The target is the bacterial YodL-like protein.

Target sequence: MKRIYVQNGIVFFYGNPAGYLGDGKAVIDCMFQKEELVSFVKEQFLVEPVFRESVYDRLSEGGGVKETAEVSIGEGRRLRIYQLGQDSPIMMRFISLAERKKRGYDRPRREEYVRVYEGEIENYSLEEVWEKYGRRVPEGFQGHVLSISDVVEFADGEASRFFYVEPSGYEEIRF

Starting minibinder sequence: MKLTIKERTKIVIIKWIKKDERRLKYTAMFMKRYPGDKEFQEALKKYARKLKEEIKYLKKLLKS

All structures here are computed rather than measured, so read every change in binding as a prediction.

## Design 1

We mutate the binder from T to V at position 9 and L to F at position 58. In helix 1, T9 contacts target F94 and S147 and hydrogen-bonds to the I148 backbone; in helix 2, L58 rests against target I90 and F94.

This variant is a far weaker predicted binder than the starting design, which remains the current lead. No reliable bound structure emerges. Valine lacks threonine's hydroxyl, a plausible cause, though either mutation could be responsible.

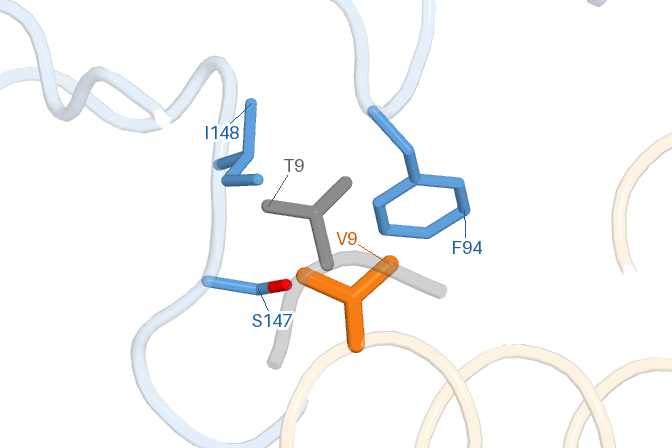
T to V at position 9 (old side chain gray, new orange), with target F94, S147 and I148 in blue. The close-ups each come from a single predicted structure, whose polar contacts are dashed; some don't hold up in repeat predictions, and the text doesn't count them.

## Design 2

Next come I to M at position 13 and E to D at position 39. Binder I13 touches target F94, while E39 meets target K34 and the E35 backbone.

The modeled binder is about as sticky as before, and neither mutation is kept. M13 preserves the hydrophobic contact. The shorter D39 only grazes target K34, suggesting that glutamate's contacts are dispensable.

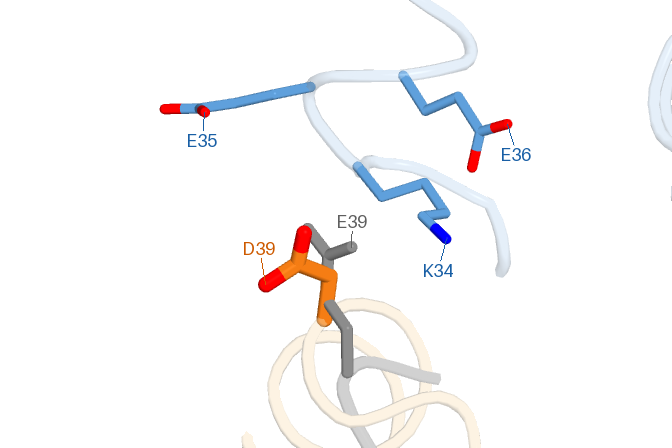
E to D at position 39, with target K34, E35 and E36.

## Design 3

We pair E to S at position 39, again beside target K34 and E35, with A to R at position 43, where alanine brushes target Q33.

Compared with the current lead, this produces roughly equivalent predicted binding. S39 hydrogen-bonds to target K34, and R43 to the target's C30 backbone. Such bonds may merely replace bonds to water. The lead stands.

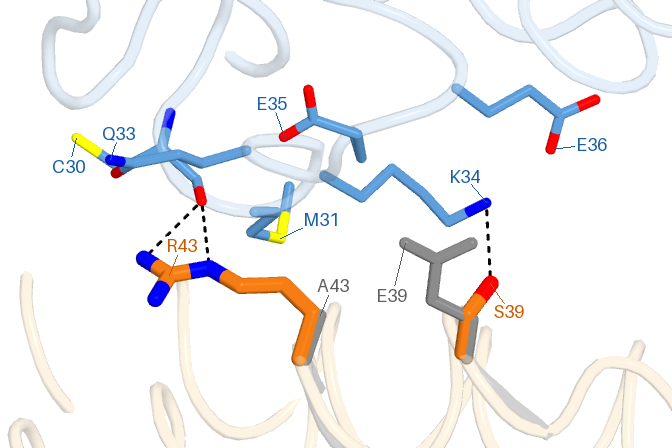
E to S at position 39 and A to R at position 43, with target C30, Q33 and K34.

## Design 4

T to K at position 9 replaces the threonine bonded to target I148, and K to N at position 19 replaces a lysine paired with target E53.

Bearing these mutations, the binder is expected to bind less strongly, and it cannot be placed with confidence. Lysine may fit threonine's site poorly, though losing the salt bridge could also matter.

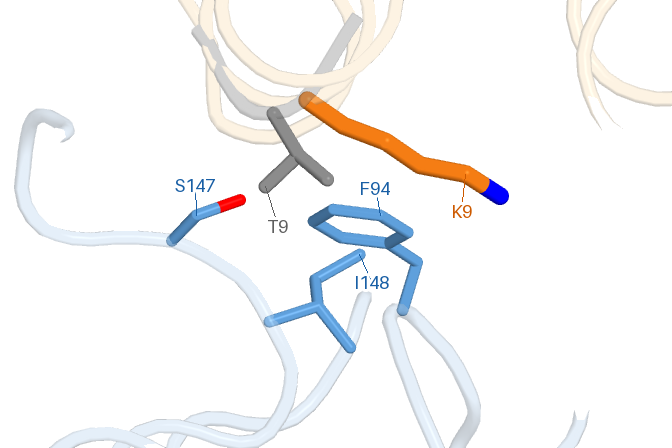
T to K at position 9, with target F94, S147 and I148.

## Design 5

Now take V to T at position 12 and A to L at position 43. Binder V12 lies against target F94, H144 and S147; A43 skims target Q33.

The variant shows improved predicted binding and becomes the current lead. T12 keeps valine's neighbors and adds a hydrogen bond to target S147, a plausible source of the gain, since L43 finds no stable partner. The binder also shifts, losing the salt bridges from its K19 and R22.

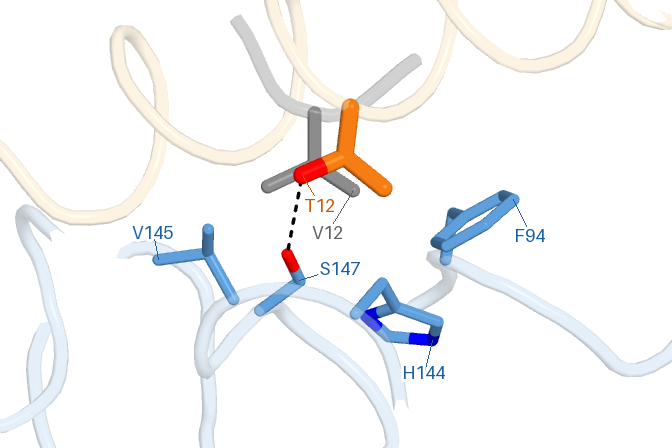
V to T at position 12, with target F94, H144 and S147.

## Design 6

We introduce Y to R at position 26 and E to D at position 54. In the new lead, Y26 grazes target G15 and N16, and E54 contacts target I90.

The pair appears to have little effect on computed binding and is set aside. The binder shifts, with R26 meeting target Y56 and forming a salt bridge to D57, while binder D54 retains the I90 contact. The added contacts bring no evident benefit.

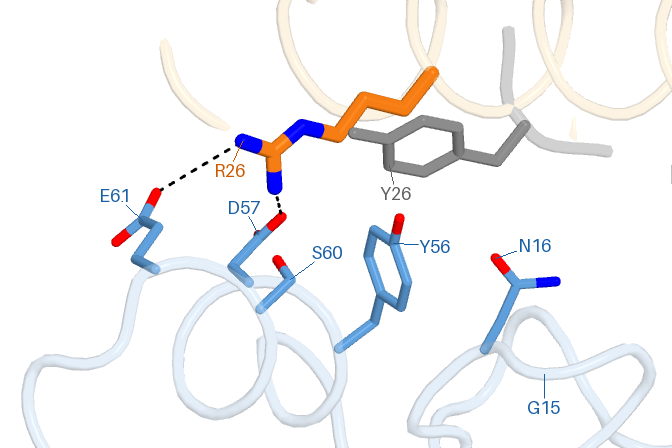
Y to R at position 26, with target N16, Y56 and D57.

## Design 7

Here the mutations are F to Y at position 30, which touches target F13 and N16, and E to S at position 54, against target I90.

This variant is essentially no different from the current lead in predicted binding, so the lead stays. Y30 hydrogen-bonds to target N16 but loses F13, perhaps an even trade. S54 still reaches target I90.

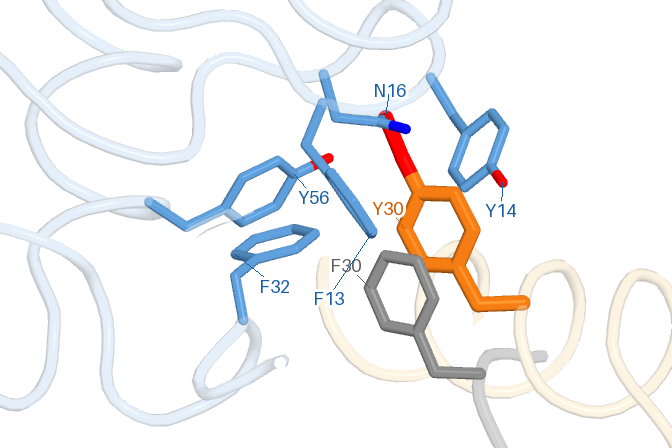
F to Y at position 30, with target F13 and N16.

## Design 8

Consider I to A at position 5 and R to E at position 8. Binder I5 nestles among target W130, I148, V165, P167 and G169. R8 lies along target W130 and R135 and hydrogen-bonds to the G134 backbone.

These mutations render the modeled binder less sticky. A5 reaches only target W130 and P167, and E8 cannot donate the hydrogen bond. Both losses plausibly contribute.

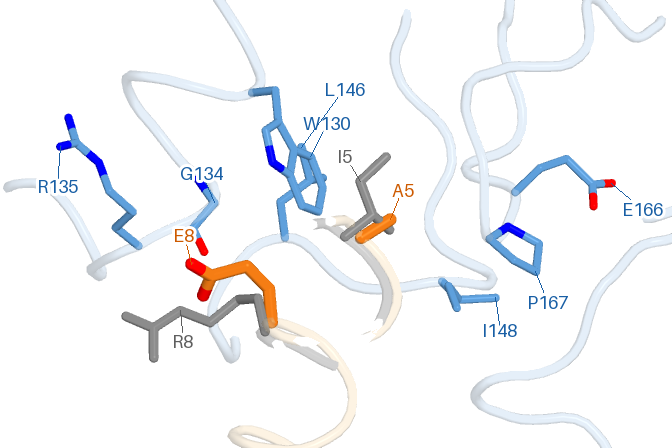
I to A at position 5 and R to E at position 8, with target W130, G134 and P167.

## Design 9

We make T to S at position 12, against target F94, H144 and S147, and L to I at position 58, against target I90 and F94.

Relative to the current lead, this produces looser predicted binding. Both residues keep their partners, including the hydrogen bond to target S147, although binder W16 loses target F94. Subtler packing changes may be responsible; the contacts do not settle it.

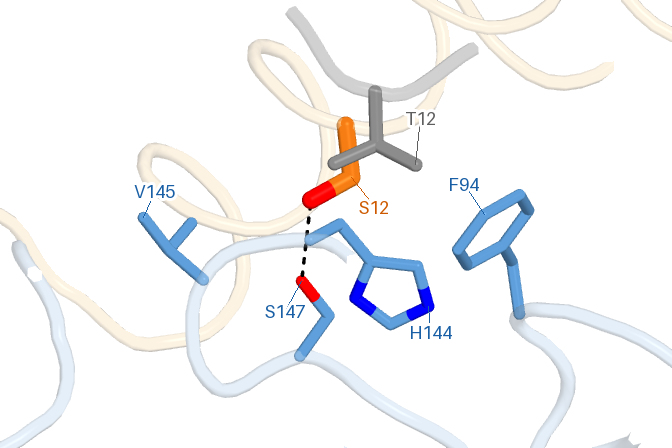
T to S at position 12, with target F94, H144 and S147.

## Design 10

Next are R to Y at position 23, which has no consistent partner, and E to V at position 54, beside target I90.

With both, the binder is predicted to bind with about the same strength, and neither is adopted. Y23 contacts target M31 and S54 and hydrogen-bonds to D29 and the D57 backbone; V54 stays on target I90. The binder shifts and regains its K19 and R22 salt bridges, so extra contacts alone are a poor guide.

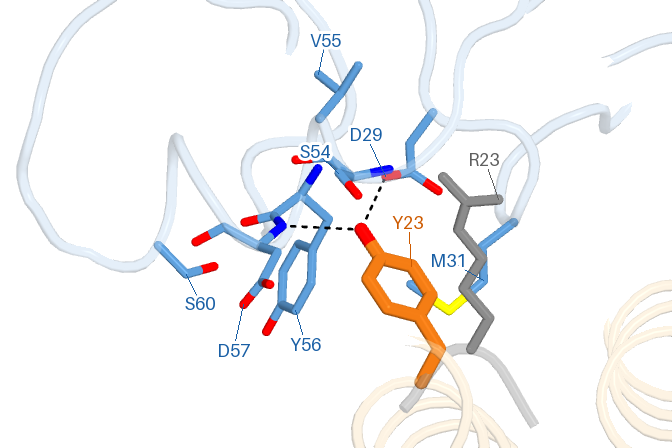
R to Y at position 23, with target D29, M31 and D57.

## Design 11

We combine R to P at position 8 with R to E at position 22. Binder R8 contacts target W130, G134 and R135, whereas R22 has no lasting contact in the current lead.

The variant shows greatly reduced predicted binding, with no dependable bound arrangement. Proline probably disturbs helix 1, besides removing arginine's contacts, although E22 may contribute.

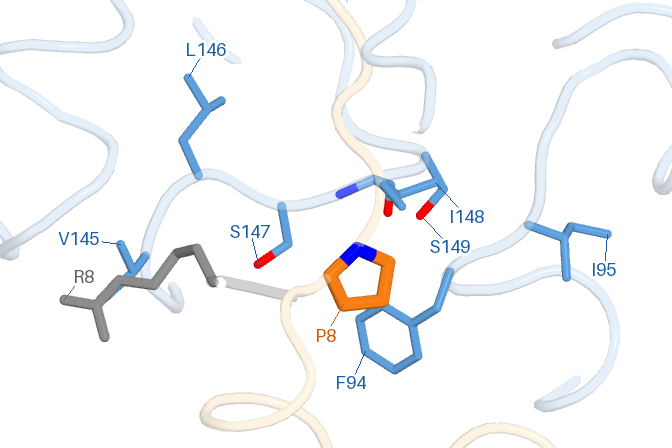
R to P at position 8, overlaid on the lead's pose, with target F94, S147 and I148.

## Design 12

I to Y at position 5 alters the residue in the hydrophobic patch around target W130. K to V at position 6 alters its neighbor, which touches target P167.

Together they appear to impair modeled binding. Y5 gains target S168 and Y170 but loses I148 and V165, while V6 keeps its partner. As with alanine, the patch seems less well filled than by isoleucine.

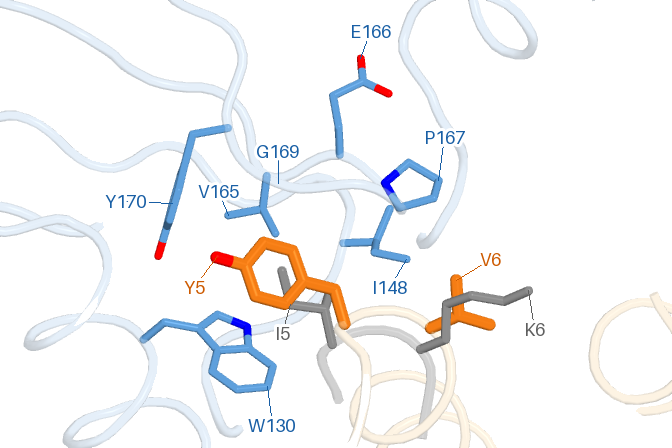
I to Y at position 5 and K to V at position 6, with target W130, I148 and P167.

## Design 13

E to V at position 54, beside target I90, now accompanies Y to G at position 57. Binder Y57 covers target I90 and M91 and hydrogen-bonds to R103.

This variant is a much weaker predicted binder than the current lead, and its placement is uncertain. Since V54 is tolerated in design 10, glycine is the likelier cause: it removes the ring and tends to destabilize helices.

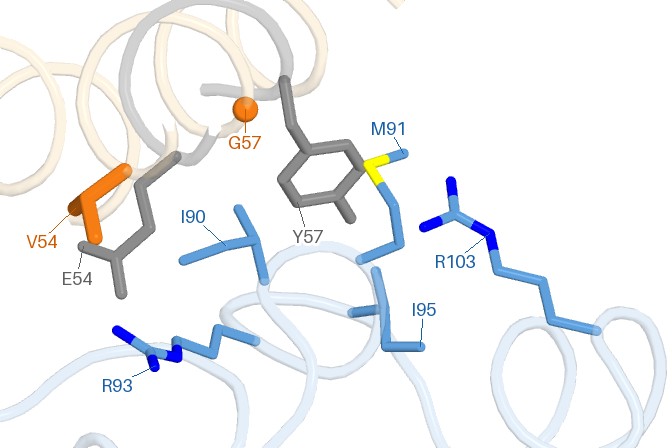
Y to G at position 57 and E to V at position 54, with target I90, M91 and R103.

## Design 14

We try Y to F at position 47, which lightly touches target Y56, and E to L at position 54, against target I90.

The pair makes the binder far less sticky in the prediction, leaving no trustworthy structure to inspect. The lead's contacts do not explain so large a loss, particularly as position 54 accepts other residues.

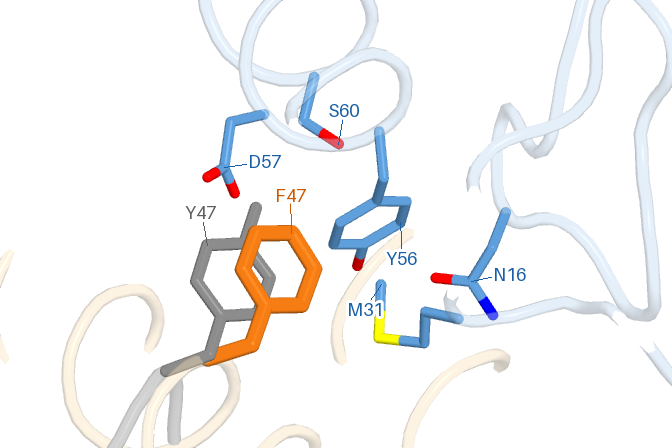
Y to F at position 47, with target M31 and Y56.

## Design 15

R to Y at position 23 returns, with L to Y at position 58. Binder R23 lacks a steady partner; L58 contacts target I90 and F94.

The combination produces tighter predicted binding and becomes the current lead. Y23 repeats its design 10 contacts, and Y58 adds a hydrogen bond to target R93. The binder shifts, restoring its K19 and R22 salt bridges and moving W16 off target F94 toward E53. Comparison with design 10 points to Y58, without isolating it.

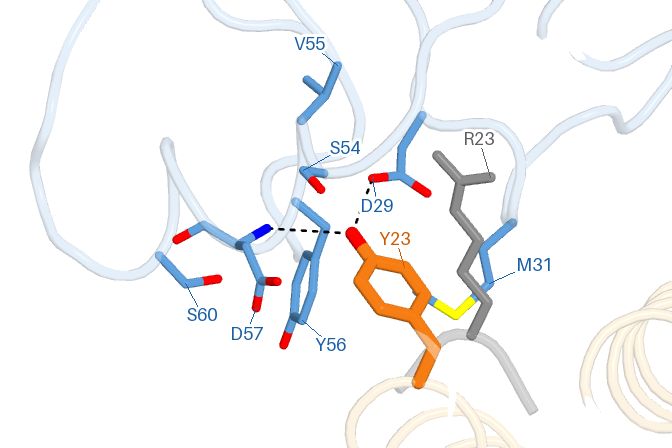
R to Y at position 23, with target D29, M31, S54 and D57.

## Design 16

We mutate K to R at position 2 and W to E at position 16. Binder K2, in the N-terminal loop, just reaches target E131 and R135; W16 leans on target E53 and H144.

Bearing both, the binder is expected to bind far more strongly, and it takes the lead. R2 forms salt bridges with target E127 and E131, a likely benefit. E16 sits near the like-charged target E53, so its contacts suggest no advantage, but the two effects cannot be separated.

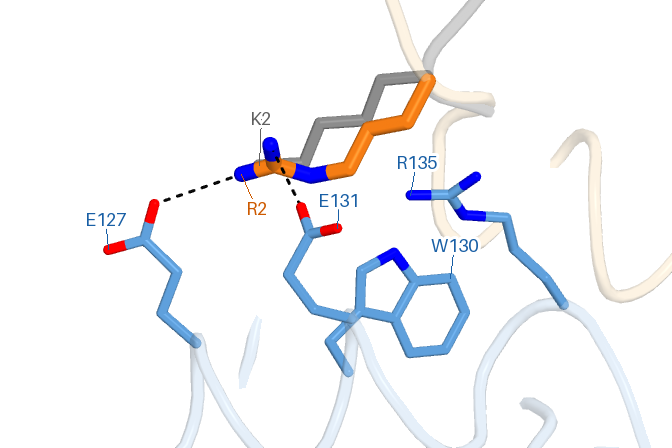
K to R at position 2, with target E127, E131 and R135.

## What the predictions favor

Design 16 is the best overall, with far stronger predicted binding than the start. It carries R2, T12, E16, Y23, L43 and Y58.

Final sequence: MRLTIKERTKITIIKEIKKDERYLKYTAMFMKRYPGDKEFQELLKKYARKLKEEIKYYKKLLKS

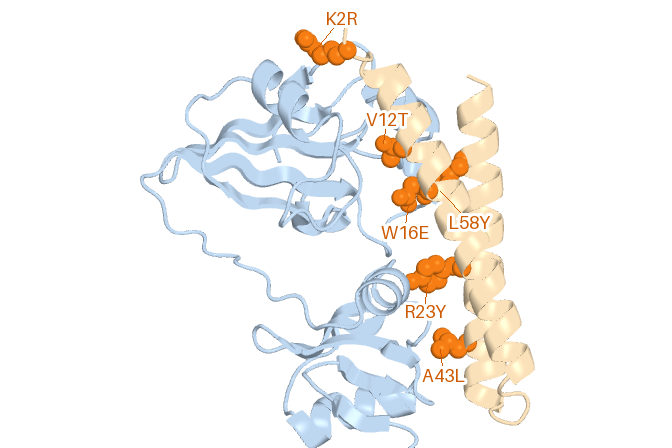
The final complex, with the target pale blue, the binder pale orange and mutated side chains as orange spheres.

Because the mutations come in pairs, individual preferences are inferences. Near the binder's N terminus, the predictions favor arginine at position 2 for target E127 and E131, isoleucine at 5 for the W130 patch, and arginine at 8 for the G134 backbone. Threonines at 9 and 12 combine compact packing against target F94 with hydrogen bonding.

Farther along, they favor tyrosines at 57 and 58, which offer rings and hydroxyls to the target's I90 to F94 stretch. Tyrosine at 23 fits beside target D29 and M31, though its own benefit is unproven. Binder positions 39 and 43 tolerate varied side chains, and 54 accepts aspartate, serine or valine.

The predictions argue against alanine or tyrosine at 5, glutamate or proline at 8, replacing either threonine, glycine at 57, and combining phenylalanine at 47 with leucine at 54.